# Reading the interface between a minibinder and a ferredoxin

The target is a ferredoxin from Actinomadura: MTGPVPARIDVSAGTCAGTGMCGFYAPNTFGLDDDGKVTIMDERGDPPGDVRNAAEACPTRSIRLAD

The starting binder is a helical protein of 86 residues: SAARDFAIMLLEQHAVTIADHFMSPGERRRVFDLLSKAKNGSLDAAKELLDLVTEVIEKRAPEKEKKTLKQGAKNILNIIEDAFNQ

Co-folded model of the target and the binder:
Amino acid sequence: MTGPVPARIDVSAGTCAGTGMCGFYAPNTFGLDDDGKVTIMDERGDPPGDVRNAAEACPTRSIRLAD
Amino acid sequence: SAARDFAIMLLEQHAVTIADHFMSPGERRRVFDLLSKAKNGSLDAAKELLDLVTEVIEKRAPEKEKKTLKQGAKNILNIIEDAFNQ
Repeated sequence: MTGPVPARIDVSAGTCAGTGMCGFYAPNTFGLDDDGKVTIMDERGDPPGDVRNAAEACPTRSIRLAD
Repeated sequence: SAARDFAIMLLEQHAVTIADHFMSPGERRRVFDLLSKAKNGSLDAAKELLDLVTEVIEKRAPEKEKKTLKQGAKNILNIIEDAFNQ
């Protein structure tokens, strides 16, 4: 049986409002860069469920997950 | 305006999230009062709300989330000031 496959994460800094919700739900995976836009710190920093919650909470839908 | 509506949406999401996770029901009343005034066009209420949630973040949020949440509040303030001043 295959184990869980890490989600592939795409972020769109151009649409990001920088509210910090991604880092709230997945604080080891997402942060804000010097421009206040979403950046990936570690694709495997948090459980996949937390990463999915961060993507769903994003108000500008600037985080996309590919299974 | 569309810019104000967007800024208020960001403010509401951030402030409600902080209120739900870190504040007592009594403290949440203040959040919703300020949010209501901000939705009616009060820049001062929006600023007061962001100051309130920033203080709550500093005192109560886990250290790992604190920096990002405080930066988010600062970004929202800038967006609000721009939207309310055009």

The binder's helix 1 lies against target residues A17, T19, M21, F24, A57, P59 and T60. Its helix 4 and the preceding loop cover target G18 to G20, G23, F24, P27, N28, L32 and G36. All structures and binding effects here are computed, not measured.

Each variant is built on, and compared with, the best design so far. Changes always refer to binder residues.

## Variant 1

Would F22M/K67R/Q71L tighten or loosen the grip on the target? Tighten it, the prediction says, so all three changes are kept.

On helix 4, R67 gains a hydrogen bond to the target's L32 backbone, where lysine had no steady contact. L71 meets L32 as glutamine did, but offers a more hydrophobic partner. M22 retains the contact with target F24. No single change can be credited.

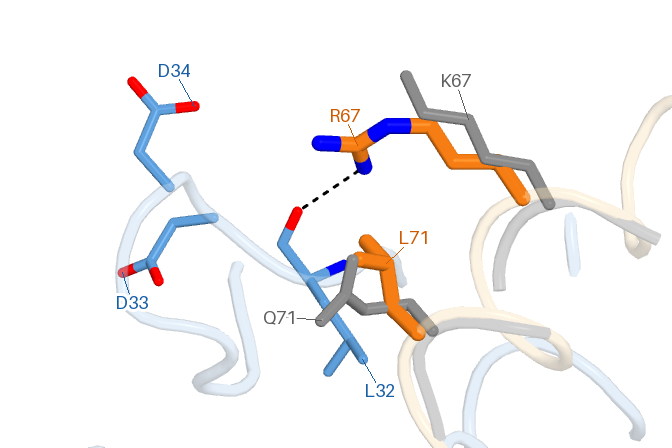
Q71L and K67R near target L32, D33 and D34, with old side chains gray, new ones orange and target residues blue. In every panel, a dashed line is a polar contact in that particular model; the text follows the consensus of the predictions, so the two can differ.

## Variant 2

Assume G72S is introduced. Is binding predicted to drop? Yes, sharply.

Binder G72, on helix 4, grazes target G18, T19, G20 and L32. With serine, no reliable bound arrangement emerges. The helix probably passes too close to this loop to leave room for a side chain.

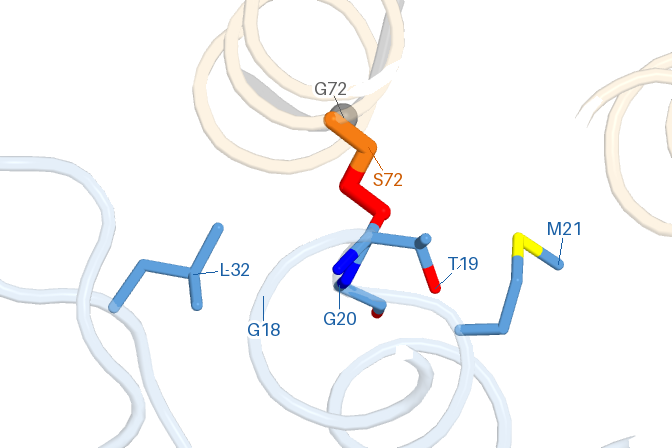
G72S beside target G18 to M21 and L32.

## Variant 3

Can I76Q be regarded as beneficial for engaging the target? No, it is predicted to be detrimental.

Isoleucine on helix 4 rests against target T19, which glutamine only brushes. Binder Q13 also loses contact with target M21. A branched hydrophobic side chain seems to suit threonine's methyl group better than a flexible amide.

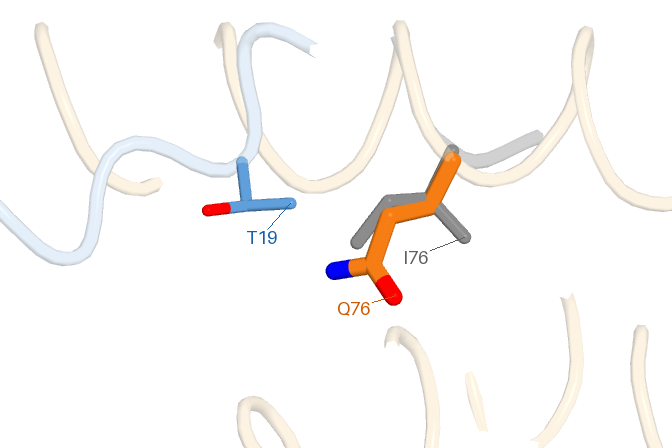
I76Q beside target T19.

## Variant 4

Would K64R/L71F/G72V compromise the binder's hold? Yes, severely, according to the prediction.

Binder K64 lies against target P27 and L71 against L32, but the variant cannot be placed with confidence. Valine at 72 is the main suspect, since even serine fares badly there.

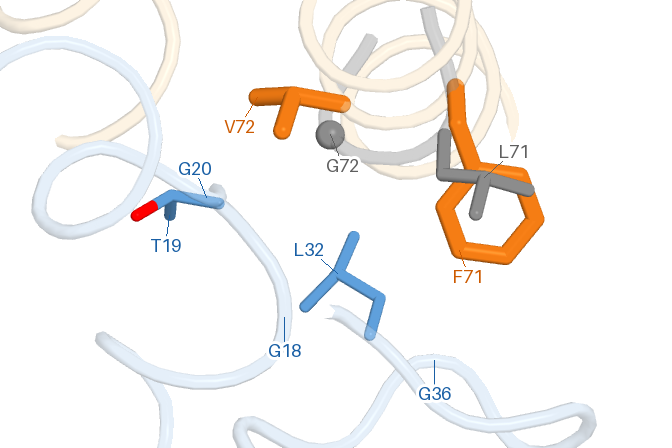
G72V and L71F near target G18 to G20, L32 and G36.

## Variant 5

Could you say whether N75Y is likely to hurt the interaction? Yes, it is expected to hurt badly.

Binder N75, on helix 4, hydrogen-bonds to the backbone of target G18 and G36. Tyrosine yields no trustworthy complex, probably because its ring neither fits that space nor replaces the amide's bonds.

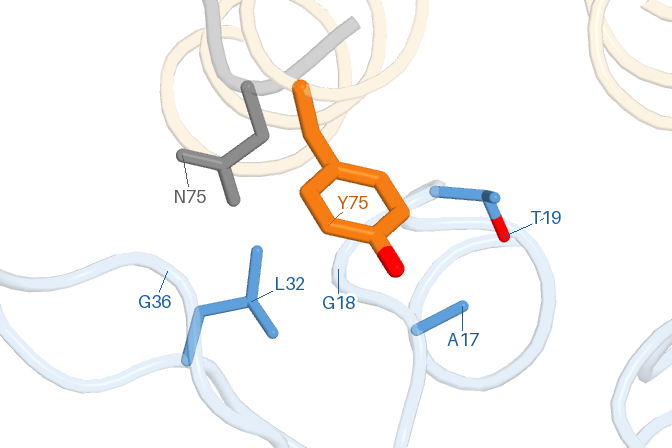
N75Y near target A17 to T19, L32 and G36.

## Variant 6

Would H21L/E65Y/G72S strengthen or weaken the grip? Weaken it greatly, as modelled.

Binder H21 and E65 both touch target F24, and E65 also reaches P27. The variant's placement is uncertain. G72S is very damaging alone, so little can be learned about its companions.

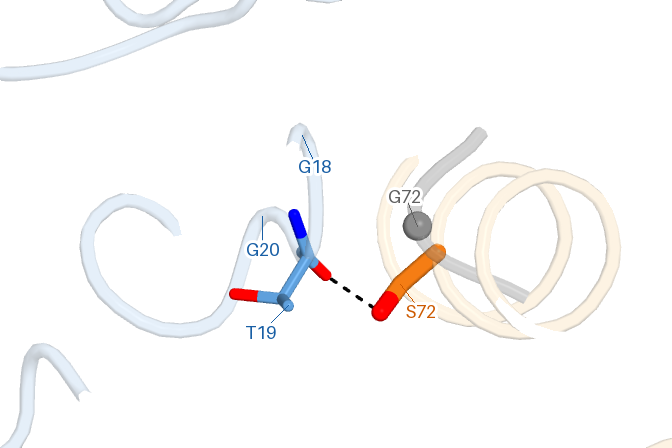
G72S beside target G18, T19 and G20.

## Variant 7

Suppose Q13Y/L69A is introduced. Is binding predicted to fall? Yes, it is.

Binder Q13, on helix 1, sits against target M21 and P59 and hydrogen-bonds to the A57 backbone, while L69 covers F24. No dependable complex emerges. Losing the amide, shortening the leucine, or both could be responsible.

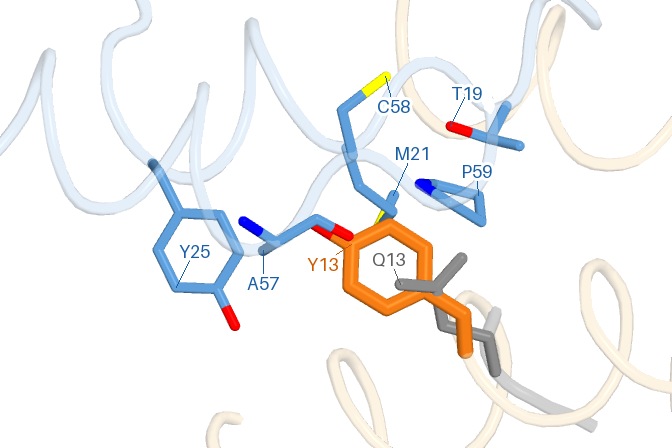
Q13Y near target T19, M21, Y25 and A57 to P59.

## Variant 8

Does M22I/N75F/I79A benefit engagement of the target? No, it is computed to be highly detrimental.

Binder M22 touches target F24 and I79 skims A17, but the variant's contacts cannot be assigned. Phenylalanine has no side-chain group to replace N75's hydrogen bonds, making it the likeliest cause after the tyrosine result.

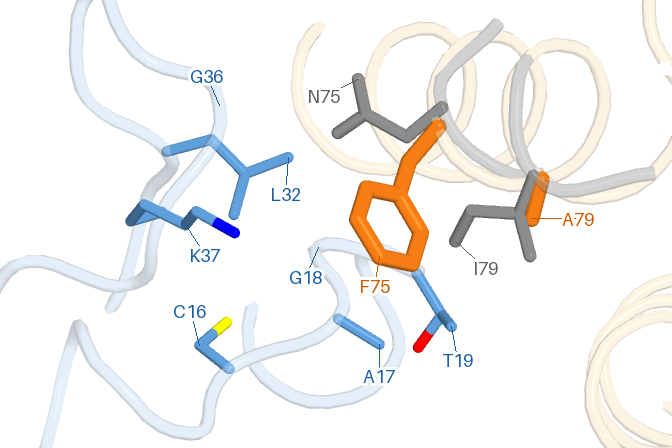
N75F and I79A, overlaid on the earlier design's pose, near target C16 to T19, L32, G36 and K37.

## Variant 9

Is H21L/I76R likely to undermine the hold? Yes, the predicted loss is large.

The changes replace a partner of target F24 and a partner of T19, and leave the binding position unresolved. Long, charged arginine may suit T19 poorly, as glutamine does, though H21L could contribute.

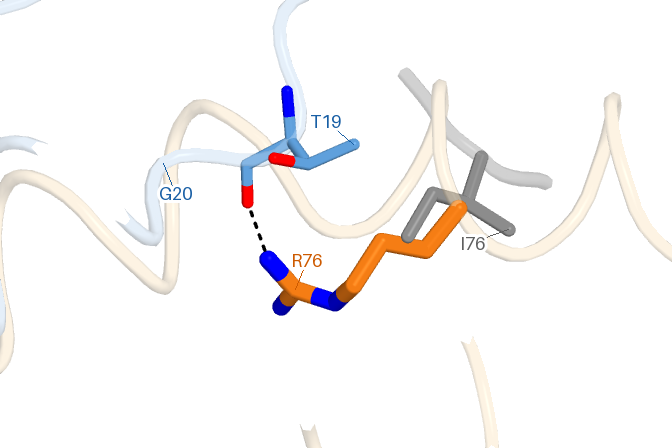
I76R beside target T19 and G20.

## Variant 10

Should K47R/I80V be expected to hurt the interaction? No, it is predicted to help, and both changes are carried forward.

Neither position 47 on helix 3 nor position 80 on helix 4 touches the target steadily, before or after. The contacts do not explain this gain.

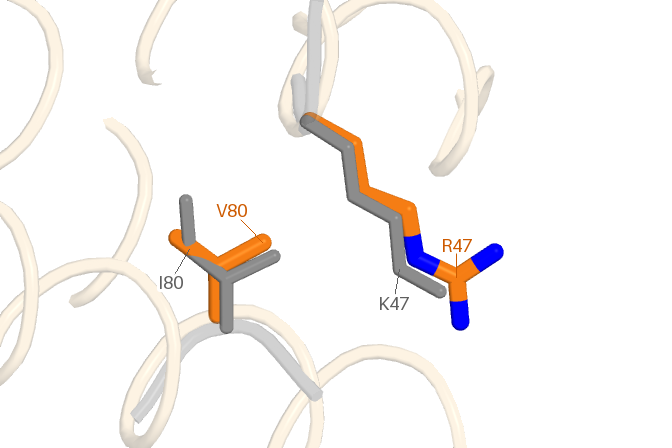
K47R and I80V, with no target residue close enough to draw.

## Variant 11

Would L10A/I79D tighten or loosen the grip? The prediction is a much looser grip.

Binder L10, on helix 1, nestles among target A17, T19 and P59, and I79 skims A17. The variant has no convincing bound arrangement. Alanine may leave a gap, and aspartate may bring an unwelcome charge to this largely nonpolar patch.

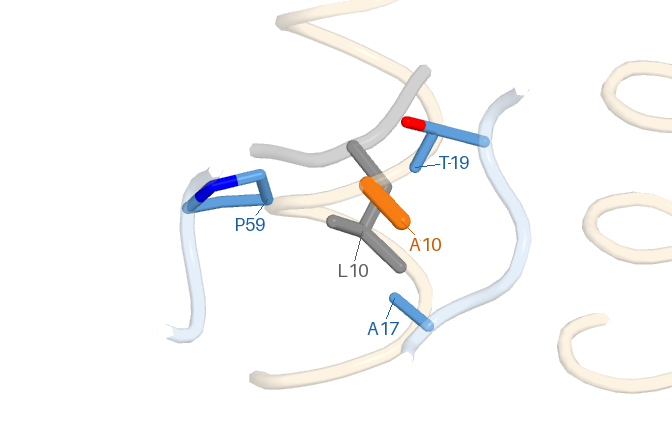
L10A near target A17, T19 and P59.

## Variant 12

Assume T68S is made. Is binding predicted to drop? No, it stays about level, and threonine is retained.

Threonine on helix 4 touches target G20 and L32, whereas serine touches G23. Either small hydroxyl-bearing side chain appears to fit.

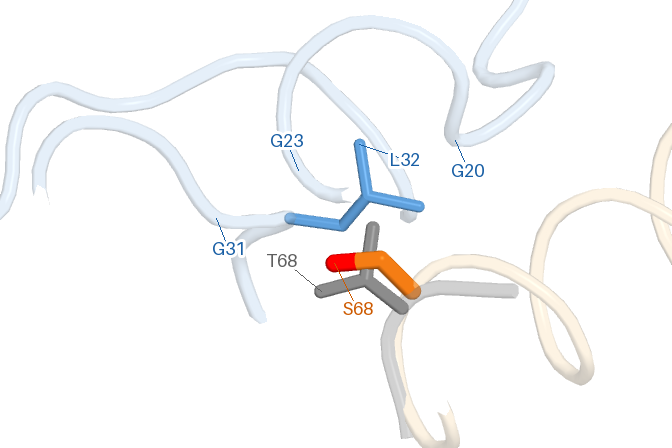
T68S near target G20, G23, G31 and L32.

## Variant 13

Can L69V/L71D/I76L be considered beneficial? No, it is modelled as detrimental.

V69 still meets target F24, but D71 only brushes G18 and L32, and L76 loses steady contact with T19. Binder R67 loses its hydrogen bond and Q13 its contact with M21. Binder H14 gains a hydrogen bond to the T19 backbone and T68 reaches G31, but these apparently do not offset the poorer packing.

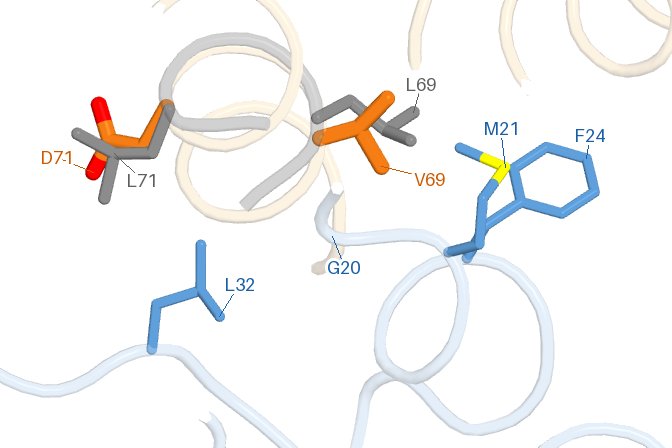
L69V and L71D near target G20, M21, F24 and L32.

## Variant 14

Would K64E/L69A compromise the hold? Yes, the computed hold is weaker.

In the current model, the binder's loop residue K64 hydrogen-bonds to target N28, while glutamate rests on P27 instead. A69 no longer reaches target F24 steadily. Either loss could matter.

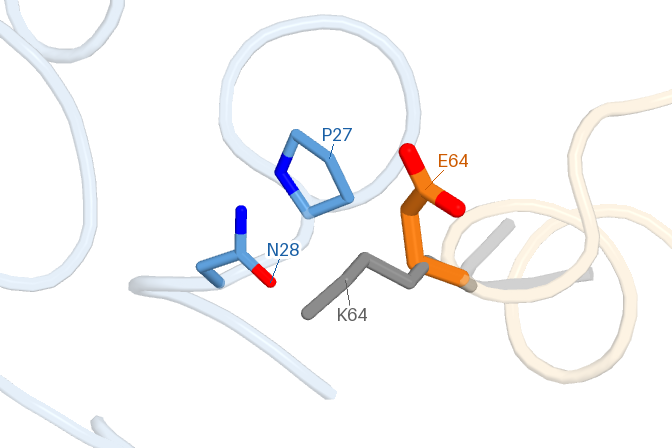
K64E beside target P27 and N28.

## Variant 15

Is F6M/G72D likely to harm the interaction? Yes, the predicted harm is severe.

Binder F6 rests on target T60, but the variant cannot be positioned reliably. Aspartate puts bulk and charge where serine already seems too large, so the effect of F6M remains unknown.

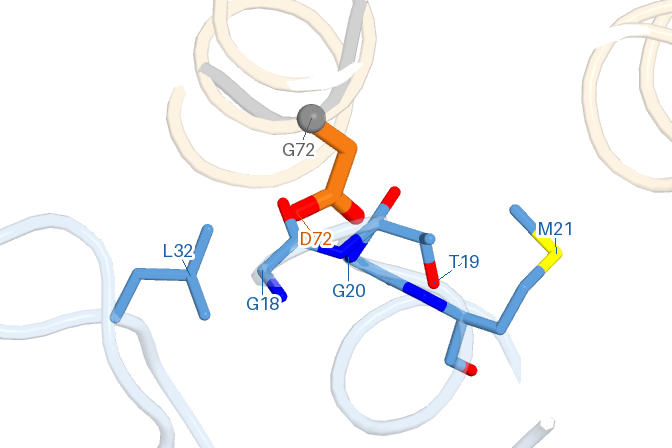
G72D, overlaid on the earlier design's pose, near target G18 to M21 and L32.

## Variant 16

Would E65M strengthen or weaken the grip? Strengthen it greatly, as predicted, and the change is kept.

This loop position touches target F24 and P27 both before and after. The gain probably comes from replacing a charged carboxylate with a long, flexible, nonpolar side chain that can mould to those rings.

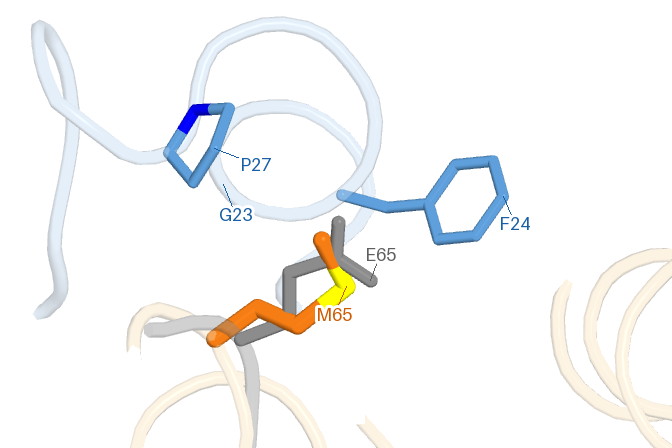
E65M near target G23, F24 and P27.

## Variant 17

Suppose H14Q/M65S is introduced. Is binding predicted to fall? Yes, steeply.

Q14, on helix 1, keeps the contact with target M21 and adds a hydrogen bond to the T19 backbone. S65 bonds to the G23 backbone and still touches F24, but loses P27. The new hydrogen bonds seem not to repay the lost methionine packing, although the changes are not tested separately.

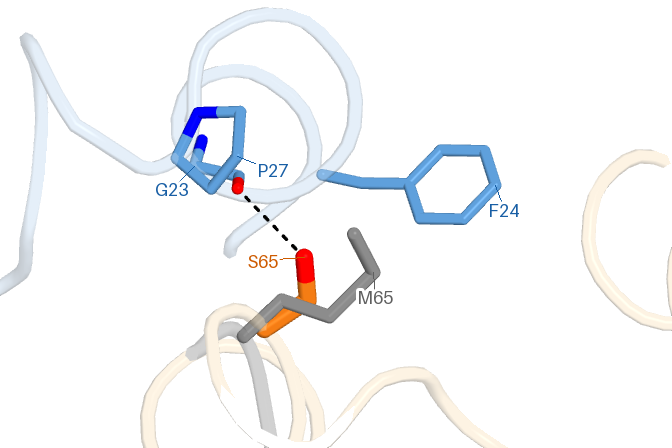
M65S near target G23, F24 and P27.

## Variant 18

Does K64E/R67Y benefit engagement? No, it is predicted to make little difference and is not kept.

E64 rests on target P27 as lysine does here, while Y67 gives up the hydrogen bond to the L32 backbone. Both positions appear tolerant, which suggests that L69A is the costlier change in variant 14.

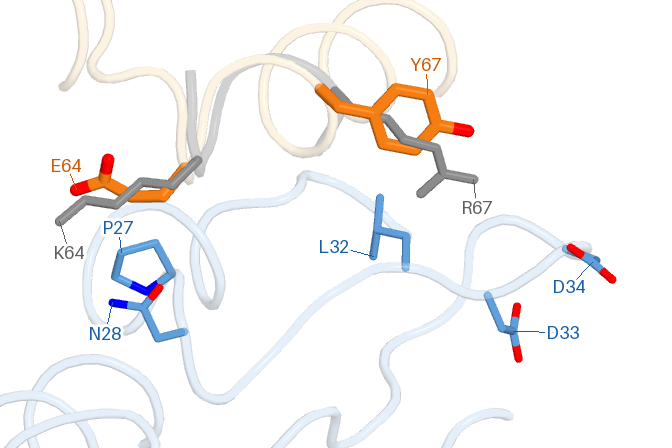
K64E and R67Y near target P27, N28 and L32 to D34.

## Variant 19

Would H14S/H21R/M65V compromise the hold? Yes, it is expected to weaken greatly.

S14 only skims target T19 and M21, and binder R67 loses its hydrogen bond. R21 still touches target F24, and V65 still touches F24 and P27. Valine may cover these rings less fully than methionine, but the other changes could share the blame.

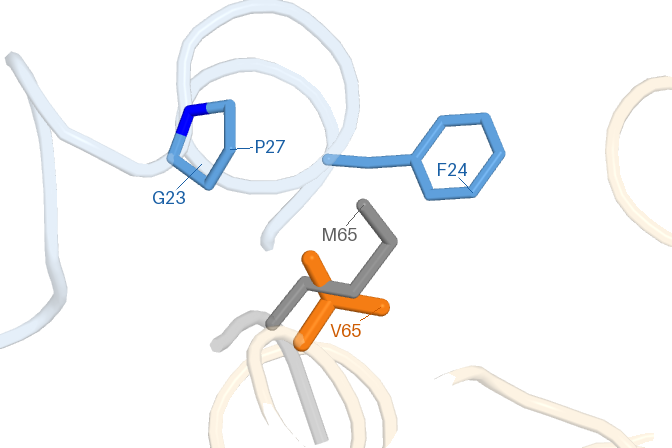
M65V near target G23, F24 and P27.

## What this target wants from a binder

The best design overall is variant 16, which carries F22M/K47R/E65M/K67R/Q71L/I80V. It has a confidently modelled interface and is predicted to bind far better than the start.

Its sequence is: SAARDFAIMLLEQHAVTIADHMMSPGERRRVFDLLSKAKNGSLDAARELLDLVTEVIEKRAPEKMKRTLKLGAKNILNIVEDAFNQ

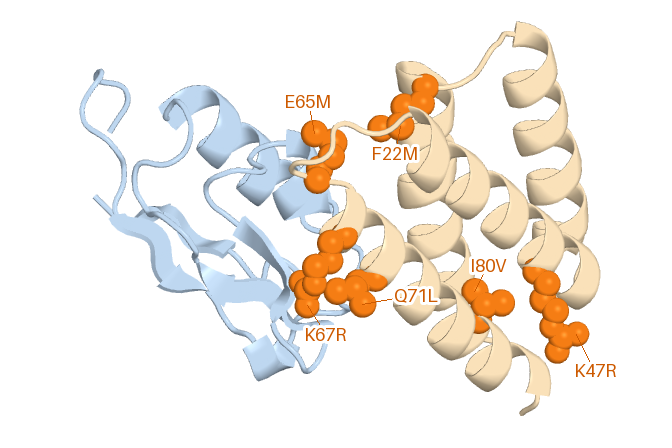
The final complex, with the target pale blue, the binder pale orange and side chains that differ from the start as orange spheres.

The predictions favor a close approach to the target's G18 to G20 loop. The clearest evidence supports glycine at binder position 72, asparagine at 75 for backbone hydrogen bonds, and isoleucine at 76 against target T19. At 65, they favor long, nonpolar methionine over target F24 and P27.

Evidence from combined changes also favors leucines at binder positions 10, 69 and 71, facing the target's A17/T19/P59 patch, F24 and L32 respectively. It supports keeping Q13 by the target's A57 backbone, H14 on M21 and H21 on F24. Position 68 accepts threonine or serine, and 64 and 67 appear more forgiving.

The predictions argue against adding a side chain at 72, an aromatic ring at 75, or polar groups at 76, and against shrinking the hydrophobic contacts. Here an extra hydrogen bond appears to be no substitute for a well-fitted nonpolar surface.